The binder covers a mixed surface on a DUF370 domain-containing protein from Bacillota. Helices form one side of the patch, strands and a loop form the other, and hydrophobic side chains lie among polar and charged ones. The binder is a nanobody, numbered sequentially along its chain rather than by an antibody scheme. All structures and outcomes here come from prediction and may differ from what real binding would show.

Target sequence: MYIHLGHVTLTALKNIVGIFDMDTATVQKATRNFLRQGEINHEIINVSNELPKTFVVCERKGVKKTYISPVAVGTLEKRLNRKL

Starting nanobody: DVQLQASGGGSVQAGGSLRLSCVASQNVSDFLFIGWYRQVPGSQRERVALIFSEYPFYAGSVEGRFTISRDNAKNSIYLQMNNLKPEDSAVYYCRAQDDGPYWGQGTQVTVSS

In the starting model, the binder's CDR1 and CDR3 face the target's helical side, around Asp23, Thr26, Arg32 and Leu35. Its CDR2 reaches from the target's Met22 and Ile68 to the stretch between Asn46 and Pro52. This design is the first running best.

## Trial 1: F33H and F57M

F33H in CDR1 and F57M in CDR2 are together predicted to be deleterious. The binder's Phe33 only grazes the target's Met22, Asp23 and Thr26, whereas its Phe57 lies against the target's Asn46, Ile68 and loop from Asn49 to Pro52. The variant cannot be placed reliably, so its contacts are unknown. Flexible methionine may replace that broad ring poorly, but the more polar histidine could also be responsible.

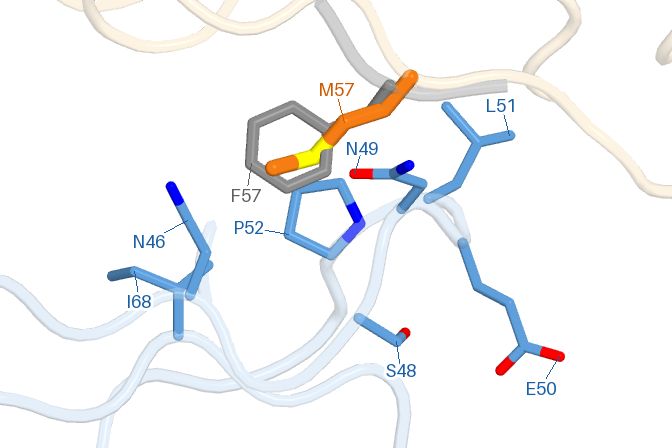
F57M beside the target's Asn46, Ser48 to Pro52 and Ile68, with the old side chain in gray, the new one in orange and target residues in blue. Here and below, any dashes link polar atoms that lie close in one sampled model; some don't hold up in repeat predictions, and the text doesn't count them.

## Trial 2: L50V

With L50V in CDR2, predicted affinity decreases. The binder's Leu50 rests against the target's Leu51 and Pro52, and the valine variant has no dependable modelled position. Valine is also hydrophobic but is shorter and branches nearer the backbone, so it may not reach these partners.

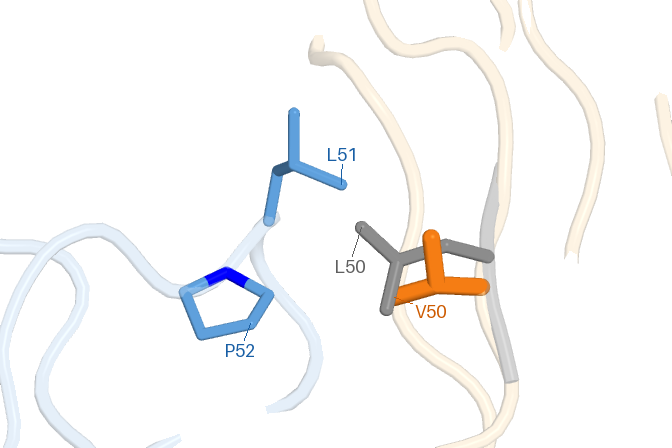
L50V near the target's Leu51 and Pro52.

## Trial 3: A59L and Q97R

A59L in CDR2 and Q97R in CDR3 are predicted to be beneficial as a pair. The binder's Ala59 scarcely reaches the target's Leu51, while the longer leucine settles against it. The binder's Gln97 hydrogen-bonds to the target's Thr26; arginine instead forms a salt bridge with the target's Asp23 and lies along Thr26 and Arg32.

Some neighboring contacts are lost, including that between the binder's Leu50 and the target's Leu51. The added hydrophobic contact and charge pairing plausibly outweigh this, though their contributions cannot be separated. Both mutations enter the running best.

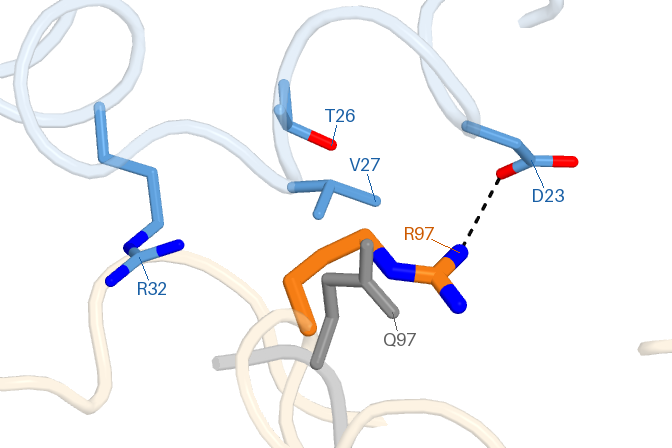
Q97R with the target's Asp23, Thr26, Val27 and Arg32.

## Trial 4: F33N

F33N is predicted to be deleterious. In the running best, the binder's Phe33 contacts the target's Met22, Thr26 and Leu35. Asparagine trades these contacts for a hydrogen bond to Thr26, and a backbone hydrogen bond between the binder's Tyr58 and the target's Leu51 also disappears. A new hydrogen bond must pay for the water it displaces, and this one probably cannot also make up for the lost hydrophobic cover.

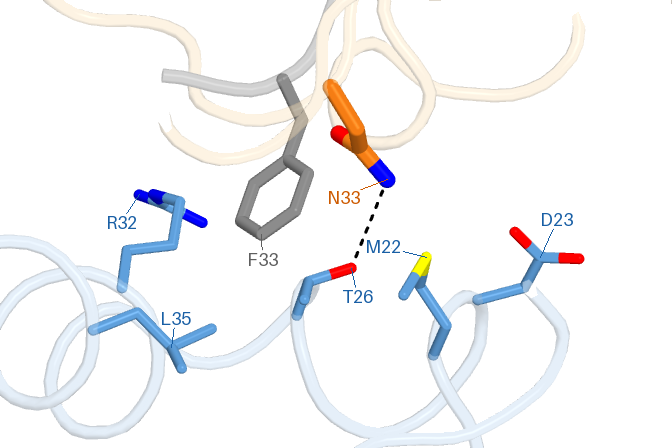
F33N among the target's Met22, Asp23, Thr26, Arg32 and Leu35.

## Trial 5: R97S

Predicted affinity decreases with R97S. The binder's Arg97 pairs with the target's Asp23 and touches Thr26 and Arg32. The model is unsure where the serine variant sits, but a short, uncharged side chain would be expected to give up both the salt bridge and much of that reach.

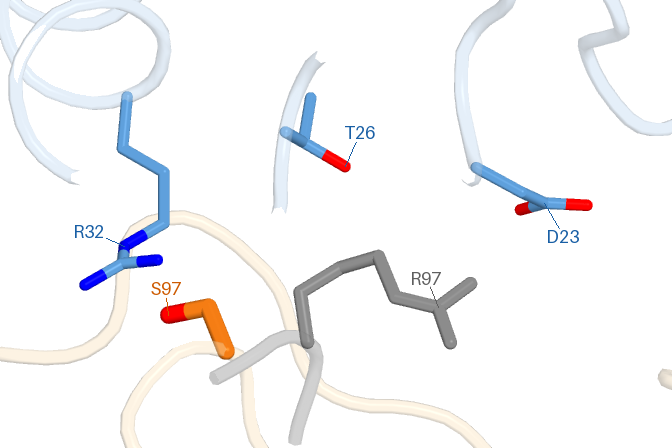
R97S near the target's Asp23, Thr26 and Arg32.

## Trial 6: Y55D and R97L

Combining Y55D in CDR2 with R97L is predicted to be strongly deleterious. The binder's Tyr55 leans on the target's Asn46, and its Arg97 pairs with the target's Asp23. No trustworthy complex emerges for the variant. Aspartate removes a ring and leucine removes a positive charge, so either or both could matter.

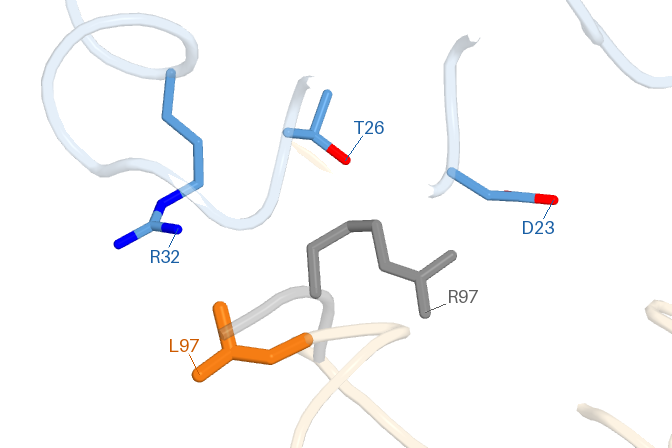
R97L beside the target's Asp23, Thr26 and Arg32.

## Trial 7: S53I and F57Y

S53I and F57Y, both in CDR2, increase predicted affinity substantially. The binder's Ser53 touches only the target's Glu39, whereas isoleucine also reaches the hydrophobic Leu35 and Ile44. The binder's Tyr57 keeps phenylalanine's contacts with the target's loop and Ile68 and adds a hydrogen bond to Asn46. Nearby, the binder's Leu50 and Phe52 gain contact with the target's Met22.

Both mutations appear to extend an existing fit, although neither can be credited alone. They are carried forward in the running best.

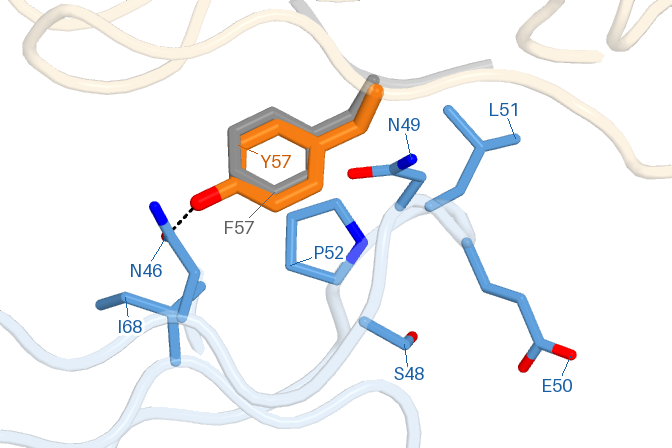
F57Y with the target's Asn46, Ser48 to Pro52 and Ile68.

## Trial 8: L59V and R97P

For L59V with R97P, predicted affinity decreases sharply. At binder position 59, valine touches the target's Leu51 just as leucine does. The binder's Arg97 is by now modelled near the like-charged target Arg32, and proline in its place makes no lasting contact. The binder's Leu50, Phe52 and Tyr55 also lose contacts. Proline restricts the backbone and may reshape CDR3, but valine's share is unknown.

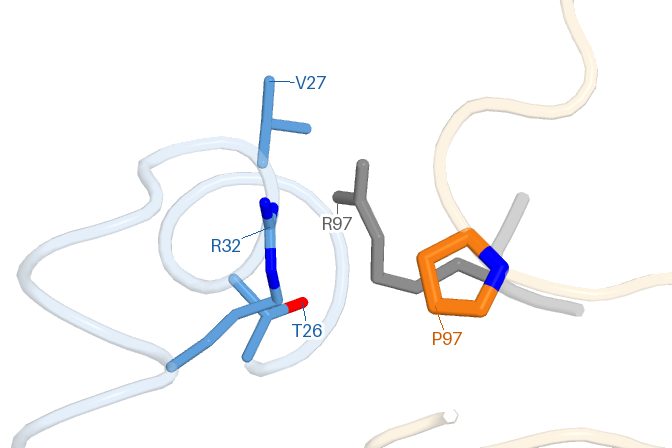
R97P near the target's Thr26, Val27 and Arg32.

## Trial 9: F33W and Y57V

The pair F33W and Y57V is predicted to be highly deleterious. The binder's Phe33 now only brushes the target, and tryptophan makes fuller contact with the target's Met22 and Thr26. The binder's Val57 keeps the target's Asn49, Leu51 and Pro52, but loses Glu50, Ile68 and tyrosine's hydrogen bond to Asn46. That shrunken footprint is a likely cause, though the bulky tryptophan may also disturb its neighbors.

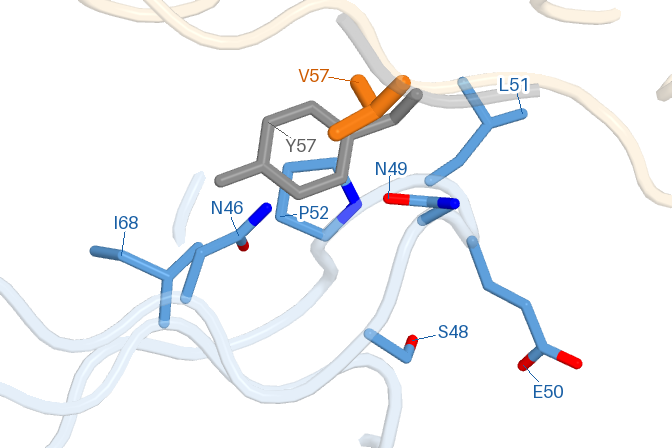
Y57V beside the target's Asn46, Ser48 to Pro52 and Ile68.

## Trial 10: L32F

L32F in CDR1 is predicted to be beneficial. The binder's Leu32 contacts the target's Thr26, Arg32 and Leu35. Phenylalanine keeps the latter two and exchanges Thr26 for Arg36. An aromatic face can lie well against both leucine and the long side chains of arginines, which may explain the gain. The mutation joins the running best.

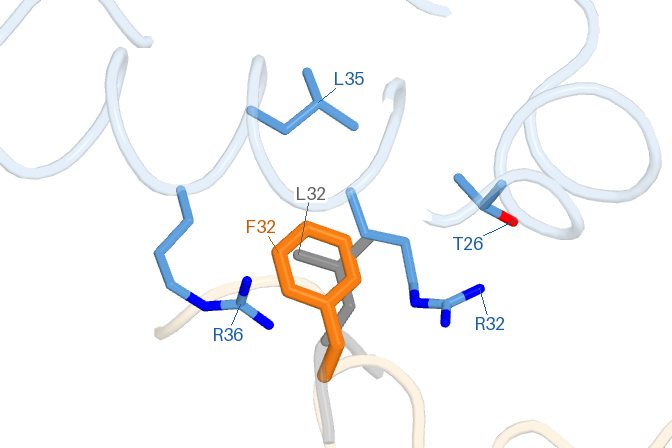
L32F among the target's Thr26, Arg32, Leu35 and Arg36.

## Trial 11: F52R and Y57L

Predicted affinity decreases greatly when F52R and Y57L are combined in CDR2. The binder's Phe52 sits among the target's Met22, Thr26, Leu35 and Ile68, a largely hydrophobic setting where arginine's charge would probably be costly. Leucine at binder position 57 lacks tyrosine's ring and hydroxyl. The variant's placement is too uncertain to check either explanation.

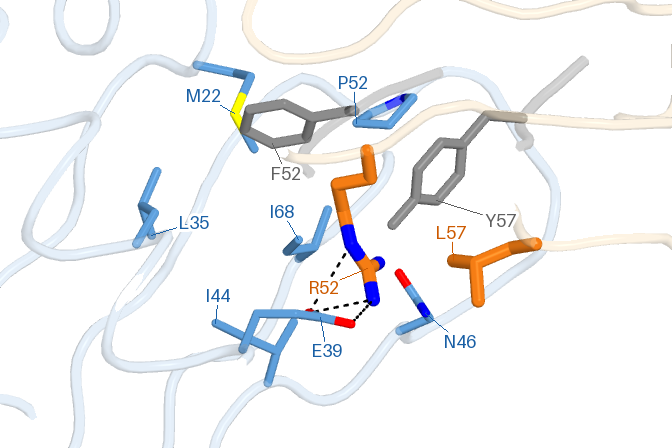
F52R and Y57L with the target's Met22, Leu35, Glu39, Ile44, Asn46, Pro52 and Ile68.

## Trial 12: F32L and Y57D

F32L with Y57D is predicted to be severely deleterious, and the model finds no convincing arrangement. The first mutation undoes the gain from the binder's Phe32, which lies against the target's Arg32, Leu35 and Arg36. The second replaces a broad ring with a short negative side chain near the target's Glu50 and hydrophobic Leu51. Both probably contribute.

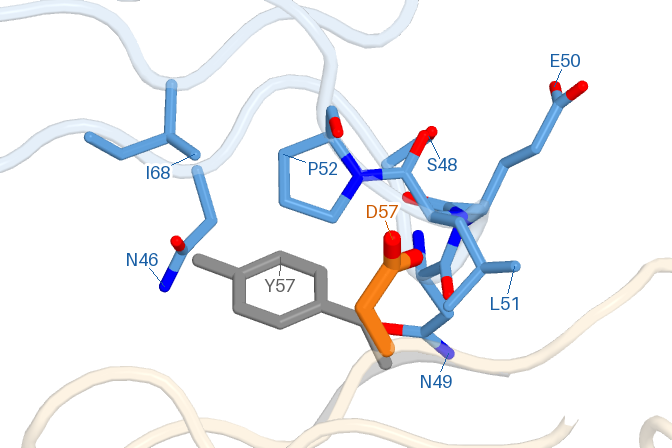
Y57D laid onto the earlier design's pose, near the target's Asn46, Ser48 to Pro52 and Ile68.

## Trial 13: Y57I and R97F

Y57I and R97F bring a large decrease in predicted affinity. Isoleucine cannot reproduce the hydrogen bond from the binder's Tyr57 to the target's Asn46. Nor can phenylalanine's side chain supply the one that the binder's Arg97 now makes to the backbone of the target's Asp23. With the variant's position unresolved, these remain possible explanations only.

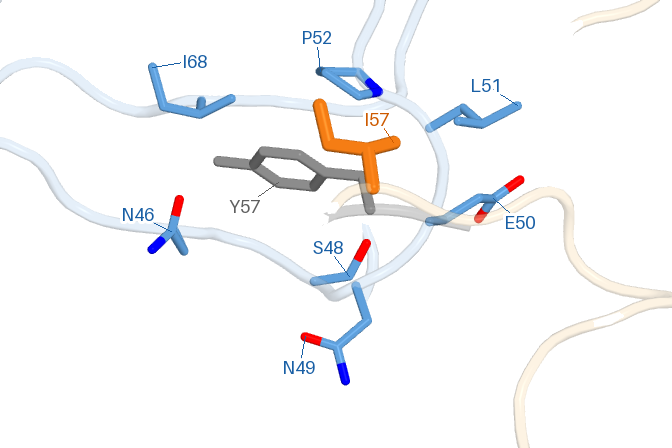
Y57I laid onto the earlier design's pose, beside the target's Asn46, Ser48 to Pro52 and Ile68.

## Trial 14: R97L

On its own, R97L is predicted to be deleterious. Leucine only skims the target's Asp23, Thr26 and Arg32, and arginine's hydrogen bond to the Asp23 backbone is gone. The binder's framework Glu63 also loses its hydrogen bond to the target's Asn49. Arginine's reach and polar tip therefore seem worth more than any repulsion from the target's Arg32.

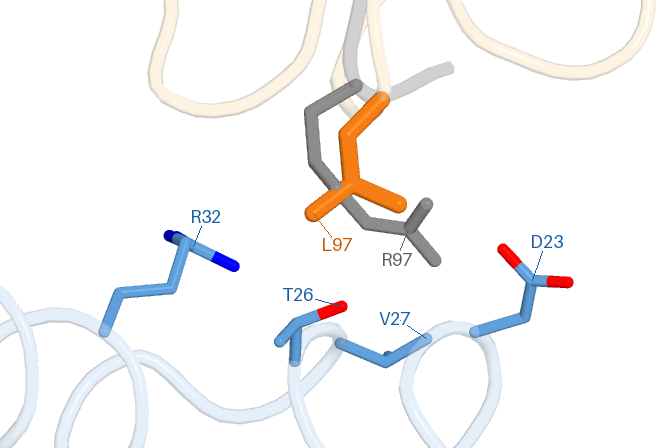
R97L with the target's Asp23, Thr26, Val27 and Arg32.

## Trial 15: F32Y and L50I

F32Y together with L50I decreases predicted affinity. The binder's Tyr32 hydrogen-bonds to the target's Thr26 and still touches Arg32, but leaves Leu35 and Arg36. The binder's Ile50 keeps the target's Pro52 and loses Met22. As with F33N, new hydrogen bonding may not repay lost packing, though here either mutation could be responsible.

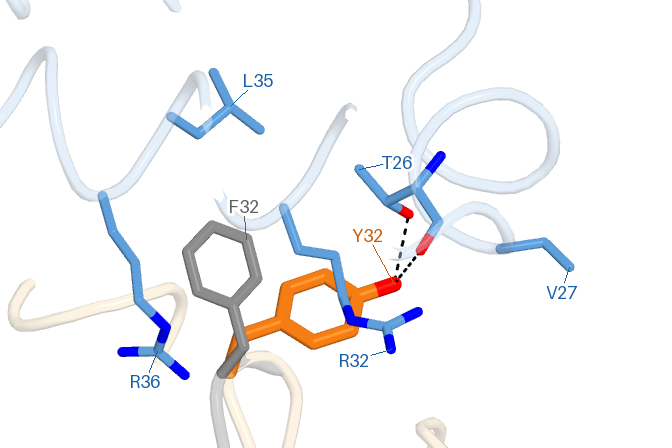
F32Y among the target's Thr26, Val27, Arg32, Leu35 and Arg36.

## Trial 16: Y57W and D99Q

Y57W with the CDR3 mutation D99Q is predicted to be strongly deleterious. The binder's Trp57 retains the target's Glu50, Leu51 and Pro52 but loses Asn46, Asn49 and Ile68. The binder's Asp99 hardly touches the target's Val27, while Gln99 makes a backbone hydrogen bond to the target's Asp23.

The binder's framework Arg47 loses its salt bridge to that same Asp23, and its Glu54 nears the like-charged target Glu39. The larger ring may force the interface to shift, but its effect is not isolated.

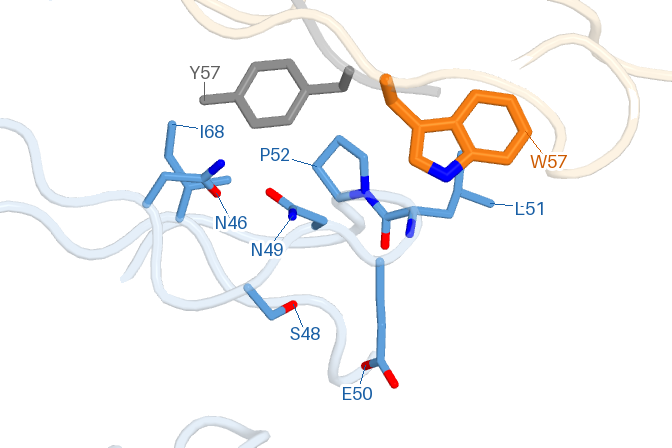
Y57W beside the target's Asn46, Ser48 to Pro52 and Ile68.

## What this target wants

The overall best design comes from trial 10 and carries L32F, S53I, F57Y, A59L and Q97R. Its predicted binding is far better than the starting design's, and its modelled interface is moderately confident.

Final nanobody: DVQLQASGGGSVQAGGSLRLSCVASQNVSDFFFIGWYRQVPGSQRERVALIFIEYPYYLGSVEGRFTISRDNAKNSIYLQMNNLKPEDSAVYYCRARDDGPYWGQGTQVTVSS

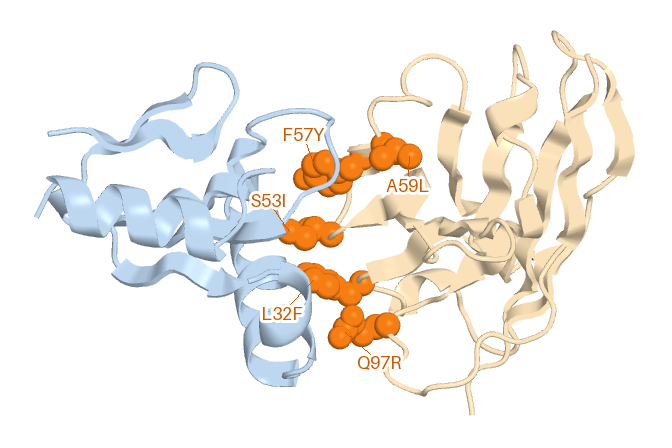
The final complex, with the target in pale blue, the binder in pale orange and side chains that differ from the start as orange spheres.

The predictions favor a hydrophobic center built on CDR2. The binder's Leu50, Phe52 and Ile53 cover the target's Met22, Leu35, Ile44, Pro52 and Ile68, and its Leu59 meets the target's Leu51. Tyrosine appears best suited to binder position 57, laying its ring along the target's loop while hydrogen-bonding to Asn46, although this position was only ever mutated alongside another. Next to it, the binder's Tyr58 makes backbone hydrogen bonds with the target's Asn49 and Leu51.

On the helical side, the predictions favor phenylalanine at binder positions 32 and 33, and arginine at 97, which joins the binder's Arg47 in engaging the target's Asp23. They argue against shortening the binder's Leu50, replacing its Arg97 with a small or nonpolar residue, and trading hydrophobic cover for a hydrogen bond. More tentatively, they disfavor charge at binder position 52 or 57, and side chains at 57 that are smaller or bulkier than a single aromatic ring.